# Tuning a minibinder against a fruit fly OBP47-like protein

A phenylalanine on a loop of the target, an OBP47-like domain-containing protein from tephritid fruit flies, was a meeting point for both helices of a 64-residue minibinder. All structures and binding outcomes here were computed, and none was tested experimentally.

Target sequence: MQKIELFALCAFLAYSCVKAVEIDCRRPPQLVQPSLCCKNDERAAVMETCAQRLGISFENQKGATALEDVTCFAECIVKELQHLSAPEKINIEAVQNYLQTKSDNDSIYVDTMLTAYRKCESVAQQRMQVIKQHSLGGGVLALRRCSPFSGILLSCVHMEYFMNCPANRWTENAECALAKQFVTQCAIGTV

Starting binder: MSDLLFDFFFLALILFYLFINRLVPKKKKGGSGGELEKAVDKFEERVEKQKKFTEKRYKKRKKR

Structure prediction before any mutation:
Amino acid sequence: MQKIELFALCAFLAYSCVKAVEIDCRRPPQLVQPSLCCKNDERAAVMETCAQRLGISFENQKGATALEDVTCFAECIVKELQHLSAPEKINIEAVQNYLQTKSDNDSIYVDTMLTAYRKCESVAQQRMQVIKQHSLGGGVLALRRCSPFSGILLSCVHMEYFMNCPANRWTENAECALAKQFVTQCAIGTV
Amino acid sequence: MSDLLFDFFFLALILFYLFINRLVPKKKKGGSGGELEKAVDKFEERVEKQKKFTEKRYKKRKKR
């Protein structure tokens, strides 16, 4: 009995060490690009257009805050793709048509992304209600210039897609396992 | 270089989602502008750290 219990404890501790990689969500680890881990066809020429319009480049991001850049860039992308049918409401048919075209009708990819967009529309709407009530519309500089709705929407969509990555688009390696662990422990399961 | 910007944008979206989720669920009567400004400063700092890491990784890839 004692030897079995000692063996089970040692095996449990070894198993826990392998499985219990600690992620401190307040100090995020530095991550590889998610596109290296889960291939996504949503990257589009519209992103070039929006970067040029907003004066954003990798080297020039210091001319504006990252908060402003993220919110305004996301808003530009979503508006240019005409993915909204009304303020804070997605045009799911426009999203579907876009994704079908970009993925050459990869139905698993399209269904995964559409599921993410439907869920994340709700998430983004809920977050906007809290932001409007809490901030009175003026507490954060980037929230005054651009609505955070599209940034919340896109971040939620890309995280949902990443977590549900189709097998034919996933790359398994240590850096991607770290990124998935971080997203699982820190970005999903809030609210 | 535009590919680098776009890859970094998706990483910035992750950090932005964490920022929003940690601030937004807290229901407080009129939060002070000082607390929001500090939270924004921390977000900006973390994005800058991630940017430097992404840039170094991109440079290593180019040397190969």

That residue was the target's Phe58. Beyond it, the binder's first helix laid mostly hydrophobic side chains against the target's helices, while the second added polar and nonpolar contacts. Each mutant was made from, and compared with, the best design so far, called the incumbent.

Mutant 1. The second helix received Lys42→Glu, and predicted binding was essentially unchanged. Neither side chain made steady contact with the target, which probably explains why reversing the charge mattered so little. The starting design remained the incumbent.

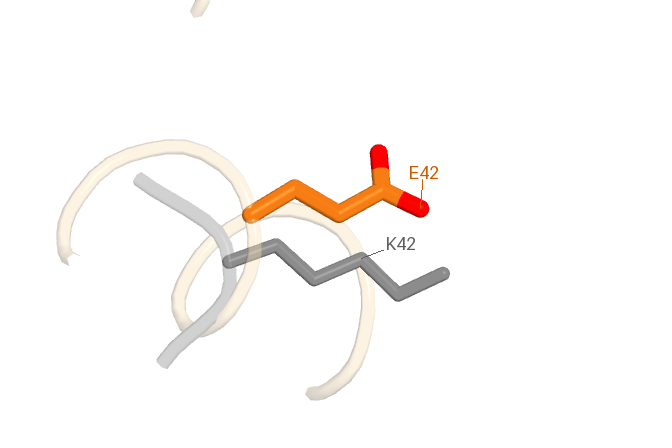
Lys42→Glu, with the old side chain gray and the new one orange; target residues, blue in close-ups, were too distant to draw here. In every panel, a dashed line is a polar contact in that particular model; some don't hold up in repeat predictions, and the text doesn't count them.

Mutant 2. The Phe10→Gln mutant was predicted to associate about as readily as the incumbent. In the first helix, phenylalanine had rested against the target's Met47 and His158, whereas glutamine met Pro34. The new contact may have offset the loss of the ring.

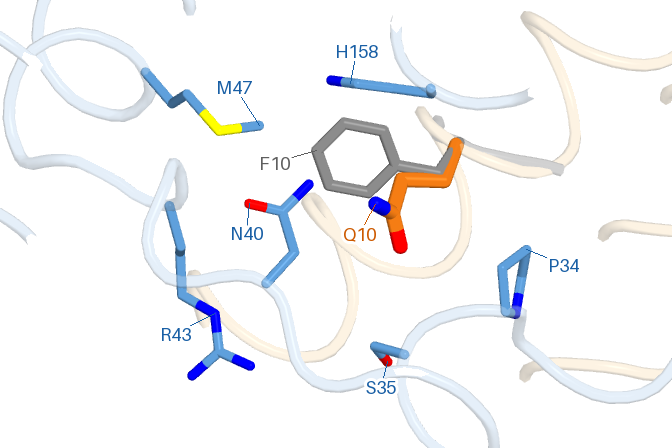
Phe10→Gln, with target residues including Pro34, Met47 and His158.

Mutant 3. Leu13→Ala gave a far worse predicted binder. Leucine had reached from the middle of the first helix to the target's Leu154 and Ser155. The mutant could not be placed reliably on the target, but a reasonable inference is that a lone methyl group left important space unfilled.

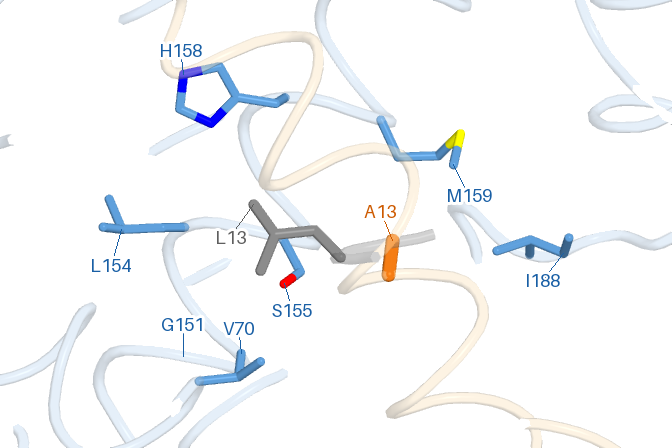
Leu13→Ala, with target residues including Leu154, Ser155 and His158.

Mutant 4. Leu11→Phe was introduced in the first helix, and modelled binding declined. Leucine had lain along the target's Leu31, Val32, Gln33 and Pro34, of which phenylalanine kept only Pro34. A rigid ring may have followed this stretch less well, though contacts also shifted elsewhere.

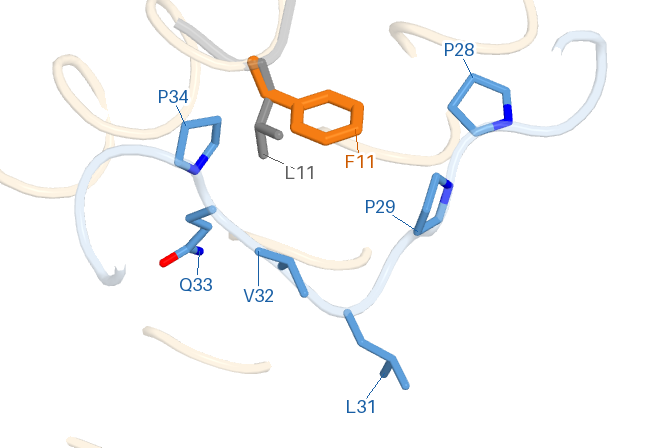
Leu11→Phe, with target residues including Leu31, Val32, Gln33 and Pro34.

Mutant 5. With Lys27→Gly, the binder was expected to associate about as well as before. Neither residue engaged the target steadily from this spot late in the first helix, suggesting that lysine had contributed little.

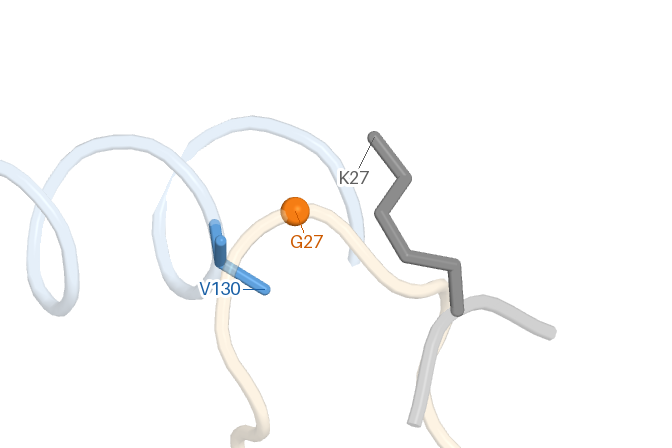
Lys27→Gly near the target's Val130, with the old binder laid onto the new pose.

Mutant 6. Tyr17→Ala made a better predicted binder. In the first helix, tyrosine had touched the target's Ser155, Cys156 and Met159, while alanine retained just Met159. The bulky ring may have crowded this surface, and its removal seemed to let the helix resettle, since the binder's Leu5 gained contact with the target's Met47, Glu48 and Ala51. This mutant became the incumbent, carrying Ala17 forward.

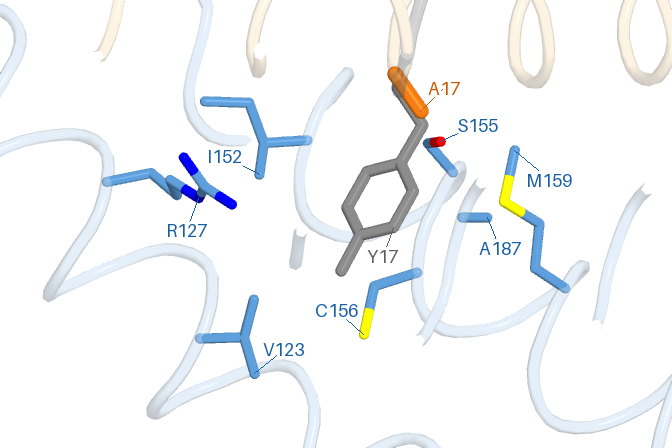
Tyr17→Ala, with target residues including Ser155, Cys156 and Met159.

Mutant 7. The neighboring position received Leu18→Gln, and predicted binding fell sharply. Leucine had nestled among the target's Pro28, Phe182 and Cys186, but glutamine reached only Cys186. A polar amide was probably a poor match for this greasy patch.

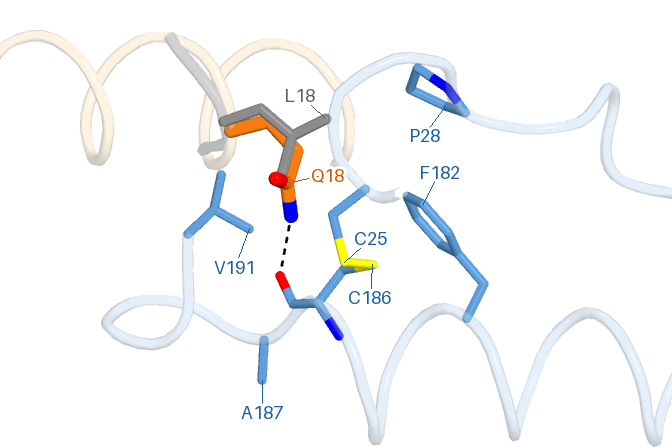
Leu18→Gln, with target residues including Pro28, Phe182 and Cys186.

Mutant 8. The Phe53→Arg mutant was modelled as associating far less readily than the incumbent. From the second helix, phenylalanine had leaned on Gln30 and Leu31 in a target loop, while arginine kept only Gln30. A flexible, charged chain may have been a poor stand-in for the aromatic ring.

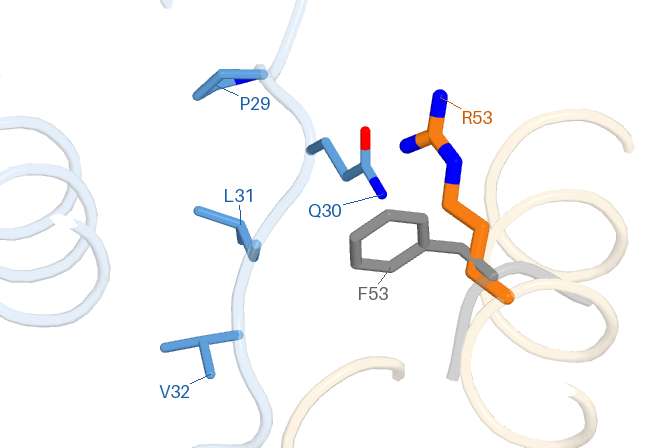
Phe53→Arg beside the target's Pro29, Gln30, Leu31 and Val32.

Mutant 9. Arg57→Gln brought no real change in computed binding. Glutamine stayed against the target's Gln33 but lost arginine's hydrogen bond to it and the salt bridge to the target's Glu175. These second-helix interactions may have been worth little, as often happens when water competes for polar groups.

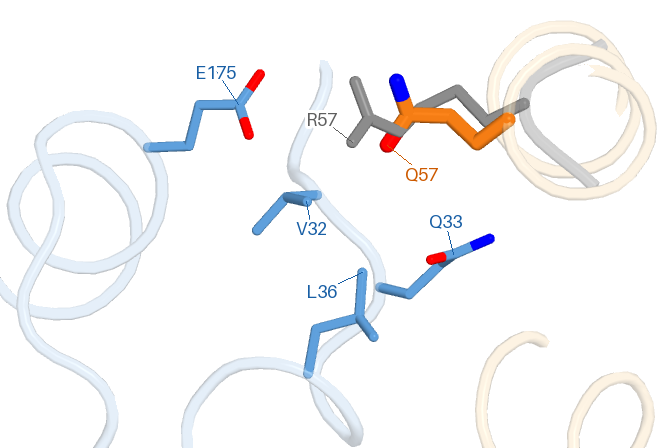
Arg57→Gln beside the target's Val32, Gln33, Leu36 and Glu175.

Mutant 10. Phe8→Ile was made in the first helix, and predicted binding held about level. Both side chains touched the target's Phe58, so this contact apparently did not require a second aromatic ring.

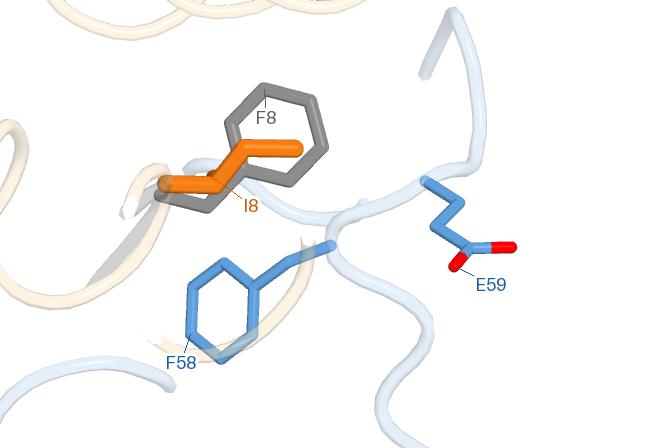
Phe8→Ile beside the target's Phe58 and Glu59.

Mutant 11. With Phe9→Ile, the binder was expected to associate far less readily. Phenylalanine had occupied a hydrophobic pocket formed by the target's Met47, Phe73, Ala74, Ile77 and Leu154. No dependable arrangement emerged for the mutant, but the shorter, branched isoleucine plausibly could not fill that pocket. The same substitution thus fared very differently at adjacent positions.

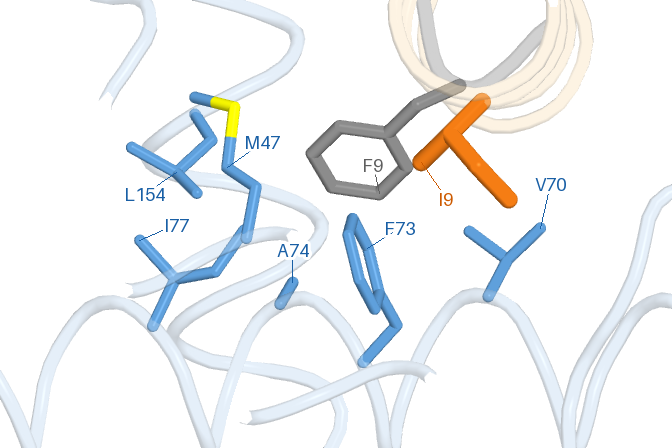
Phe9→Ile, with target residues including Met47, Phe73, Ile77 and Leu154.

Mutant 12. Val24→Glu left modelled binding about the same. Valine's contact with the target's Val130 gave way to a hydrogen bond from the binder's backbone to the target's His134. Nearby first-helix backbone also gained bonds to the target's Arg127 and Gln133, perhaps compensating for the lost hydrophobic contact.

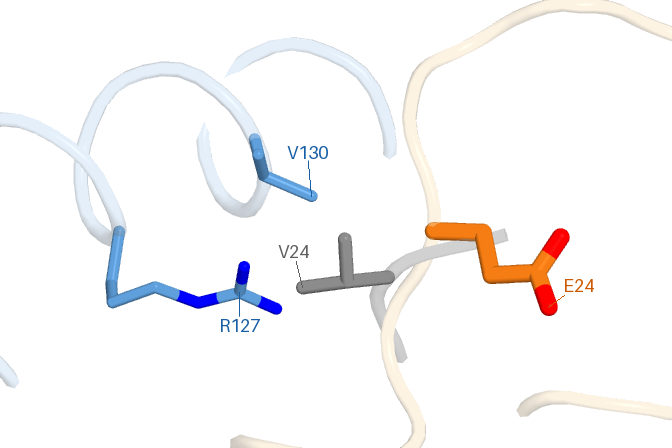
Val24→Glu beside the target's Arg127 and Val130.

Mutant 13. The second helix received Phe53→Tyr, and predicted binding was essentially unchanged. Like arginine earlier, tyrosine kept the target's Gln30 and lost Leu31, so that loss alone could not explain arginine's result. Keeping an uncharged aromatic ring seemed to matter more.

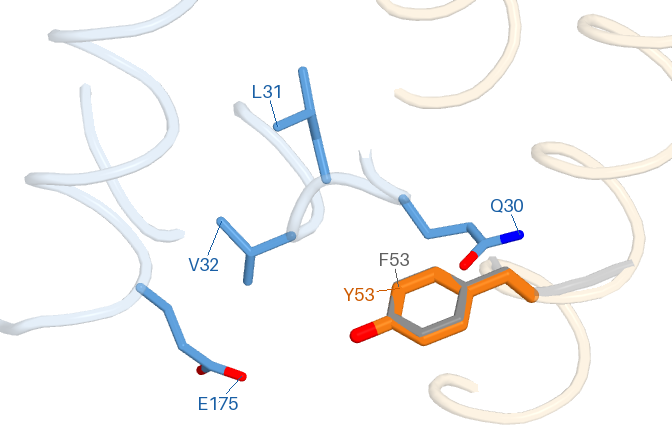
Phe53→Tyr beside the target's Gln30, Leu31, Val32 and Glu175.

Mutant 14. The Lys51→Arg mutant was predicted to associate about as readily as the incumbent. Both long, positive side chains lay against the target's Phe58 from the second helix, presumably offering it a similar surface.

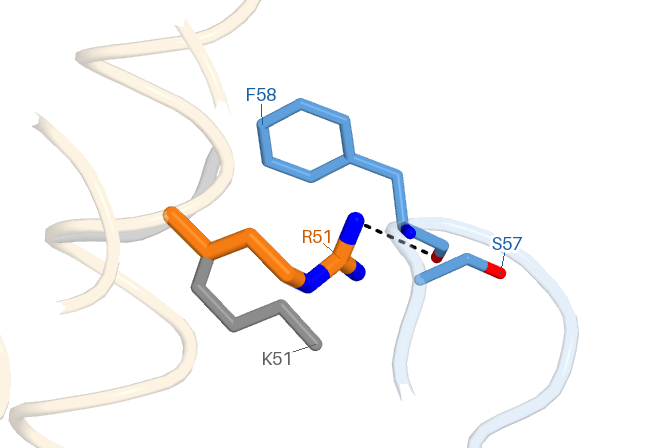
Lys51→Arg beside the target's Ser57 and Phe58.

Mutant 15. Leu13→Tyr produced a far worse predicted binder. In the incumbent, leucine had fitted against the target's Gly151, Leu154 and Ser155. The mutant's placement was too uncertain to interpret, but the similar result with alanine suggested a space suited to a medium-sized hydrophobic side chain.

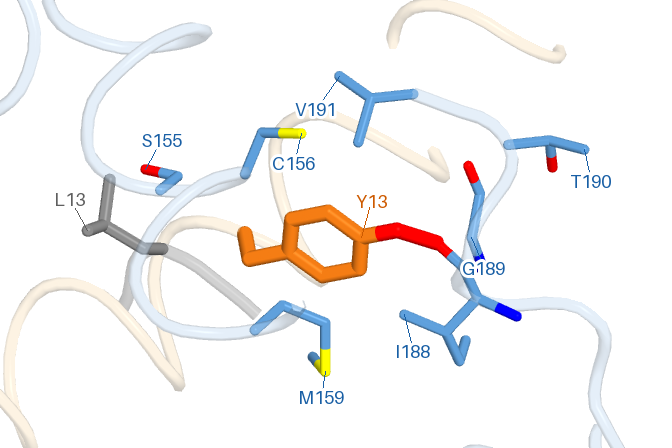
Leu13→Tyr, with target residues including Ser155, Met159 and Ile188.

Mutant 16. Asp7→Asn was introduced early in the first helix, and computed binding dropped steeply. Asparagine still touched the target's Gln33 and hydrogen-bonded to Ser35, but lost the Pro34 contact and the bond to Ser35's backbone. Aspartate accepts hydrogen bonds through both side-chain oxygens, which may have suited this site. Its charge may also have helped, although the starting design's salt bridge from Asp7 to the target's Arg43 was already absent in the incumbent.

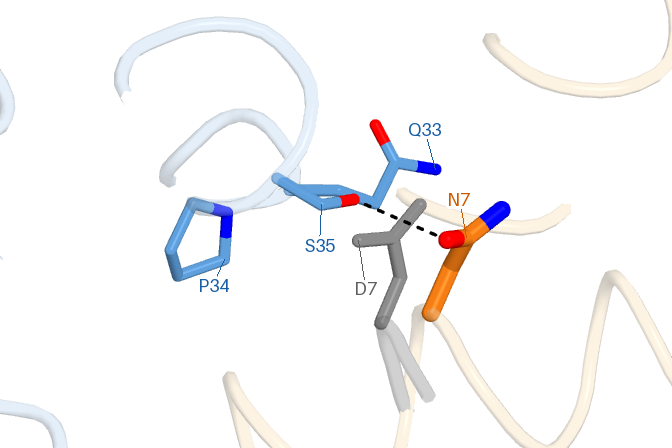
Asp7→Asn beside the target's Gln33, Pro34 and Ser35.

Mutant 17. With Lys27→Leu, the binder was predicted to associate more readily than the incumbent. Where lysine had found no steady partner, leucine met the target's Val130, Ile131 and His134. Since glycine here had made little difference in the starting design, the gain probably came from new hydrophobic contact rather than from removing the charge. The substitution was kept.

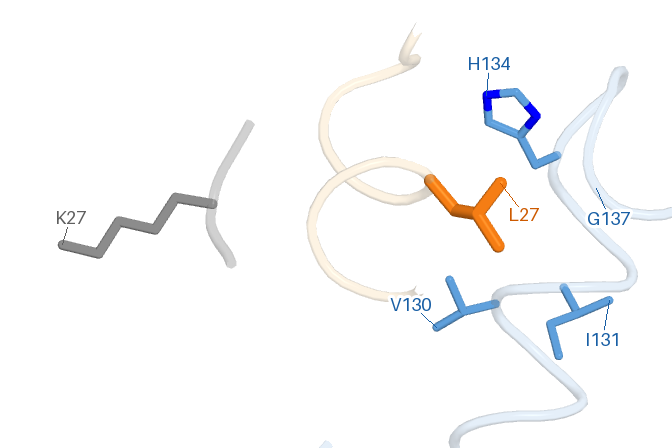
Lys27→Leu near the target's Val130, Ile131, His134 and Gly137, with the old binder laid onto the new pose.

The best design overall combined Tyr17→Ala and Lys27→Leu. Its predicted binding was far better than the starting design's, and its interface was modelled with confidence.

Final binder: MSDLLFDFFFLALILFALFINRLVPKLKKGGSGGELEKAVDKFEERVEKQKKFTEKRYKKRKKR

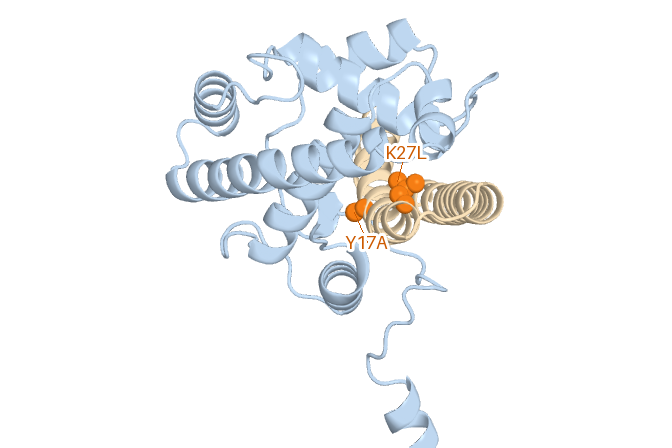
The final complex, with the target pale blue, the binder pale orange and the side chains from Tyr17→Ala and Lys27→Leu as orange spheres.

For this target, the predictions favored a hydrophobic first helix with closely matched side chains: Phe9 in the pocket around the target's Phe73, Leu13 against its Leu154 and Ser155, Leu18 by its Phe182, and Leu11 along its Leu31 to Pro34 stretch. They also favored a small residue at binder position 17, leucine at 27 to reach the target's Val130 patch, aspartate at 7 facing its Ser35, and an aromatic ring at 53 beside its Gln30.

Binder positions 8, 10, 24, 42, 51 and 57 tolerated the one substitution tried at each, with no clear predicted gain. The changes to avoid, according to the models, were shrinking or enlarging Leu13, putting a bulky ring at 11 or 17, removing the ring at 9 or 53, making 18 polar, and trading Asp7's carboxylate for an amide.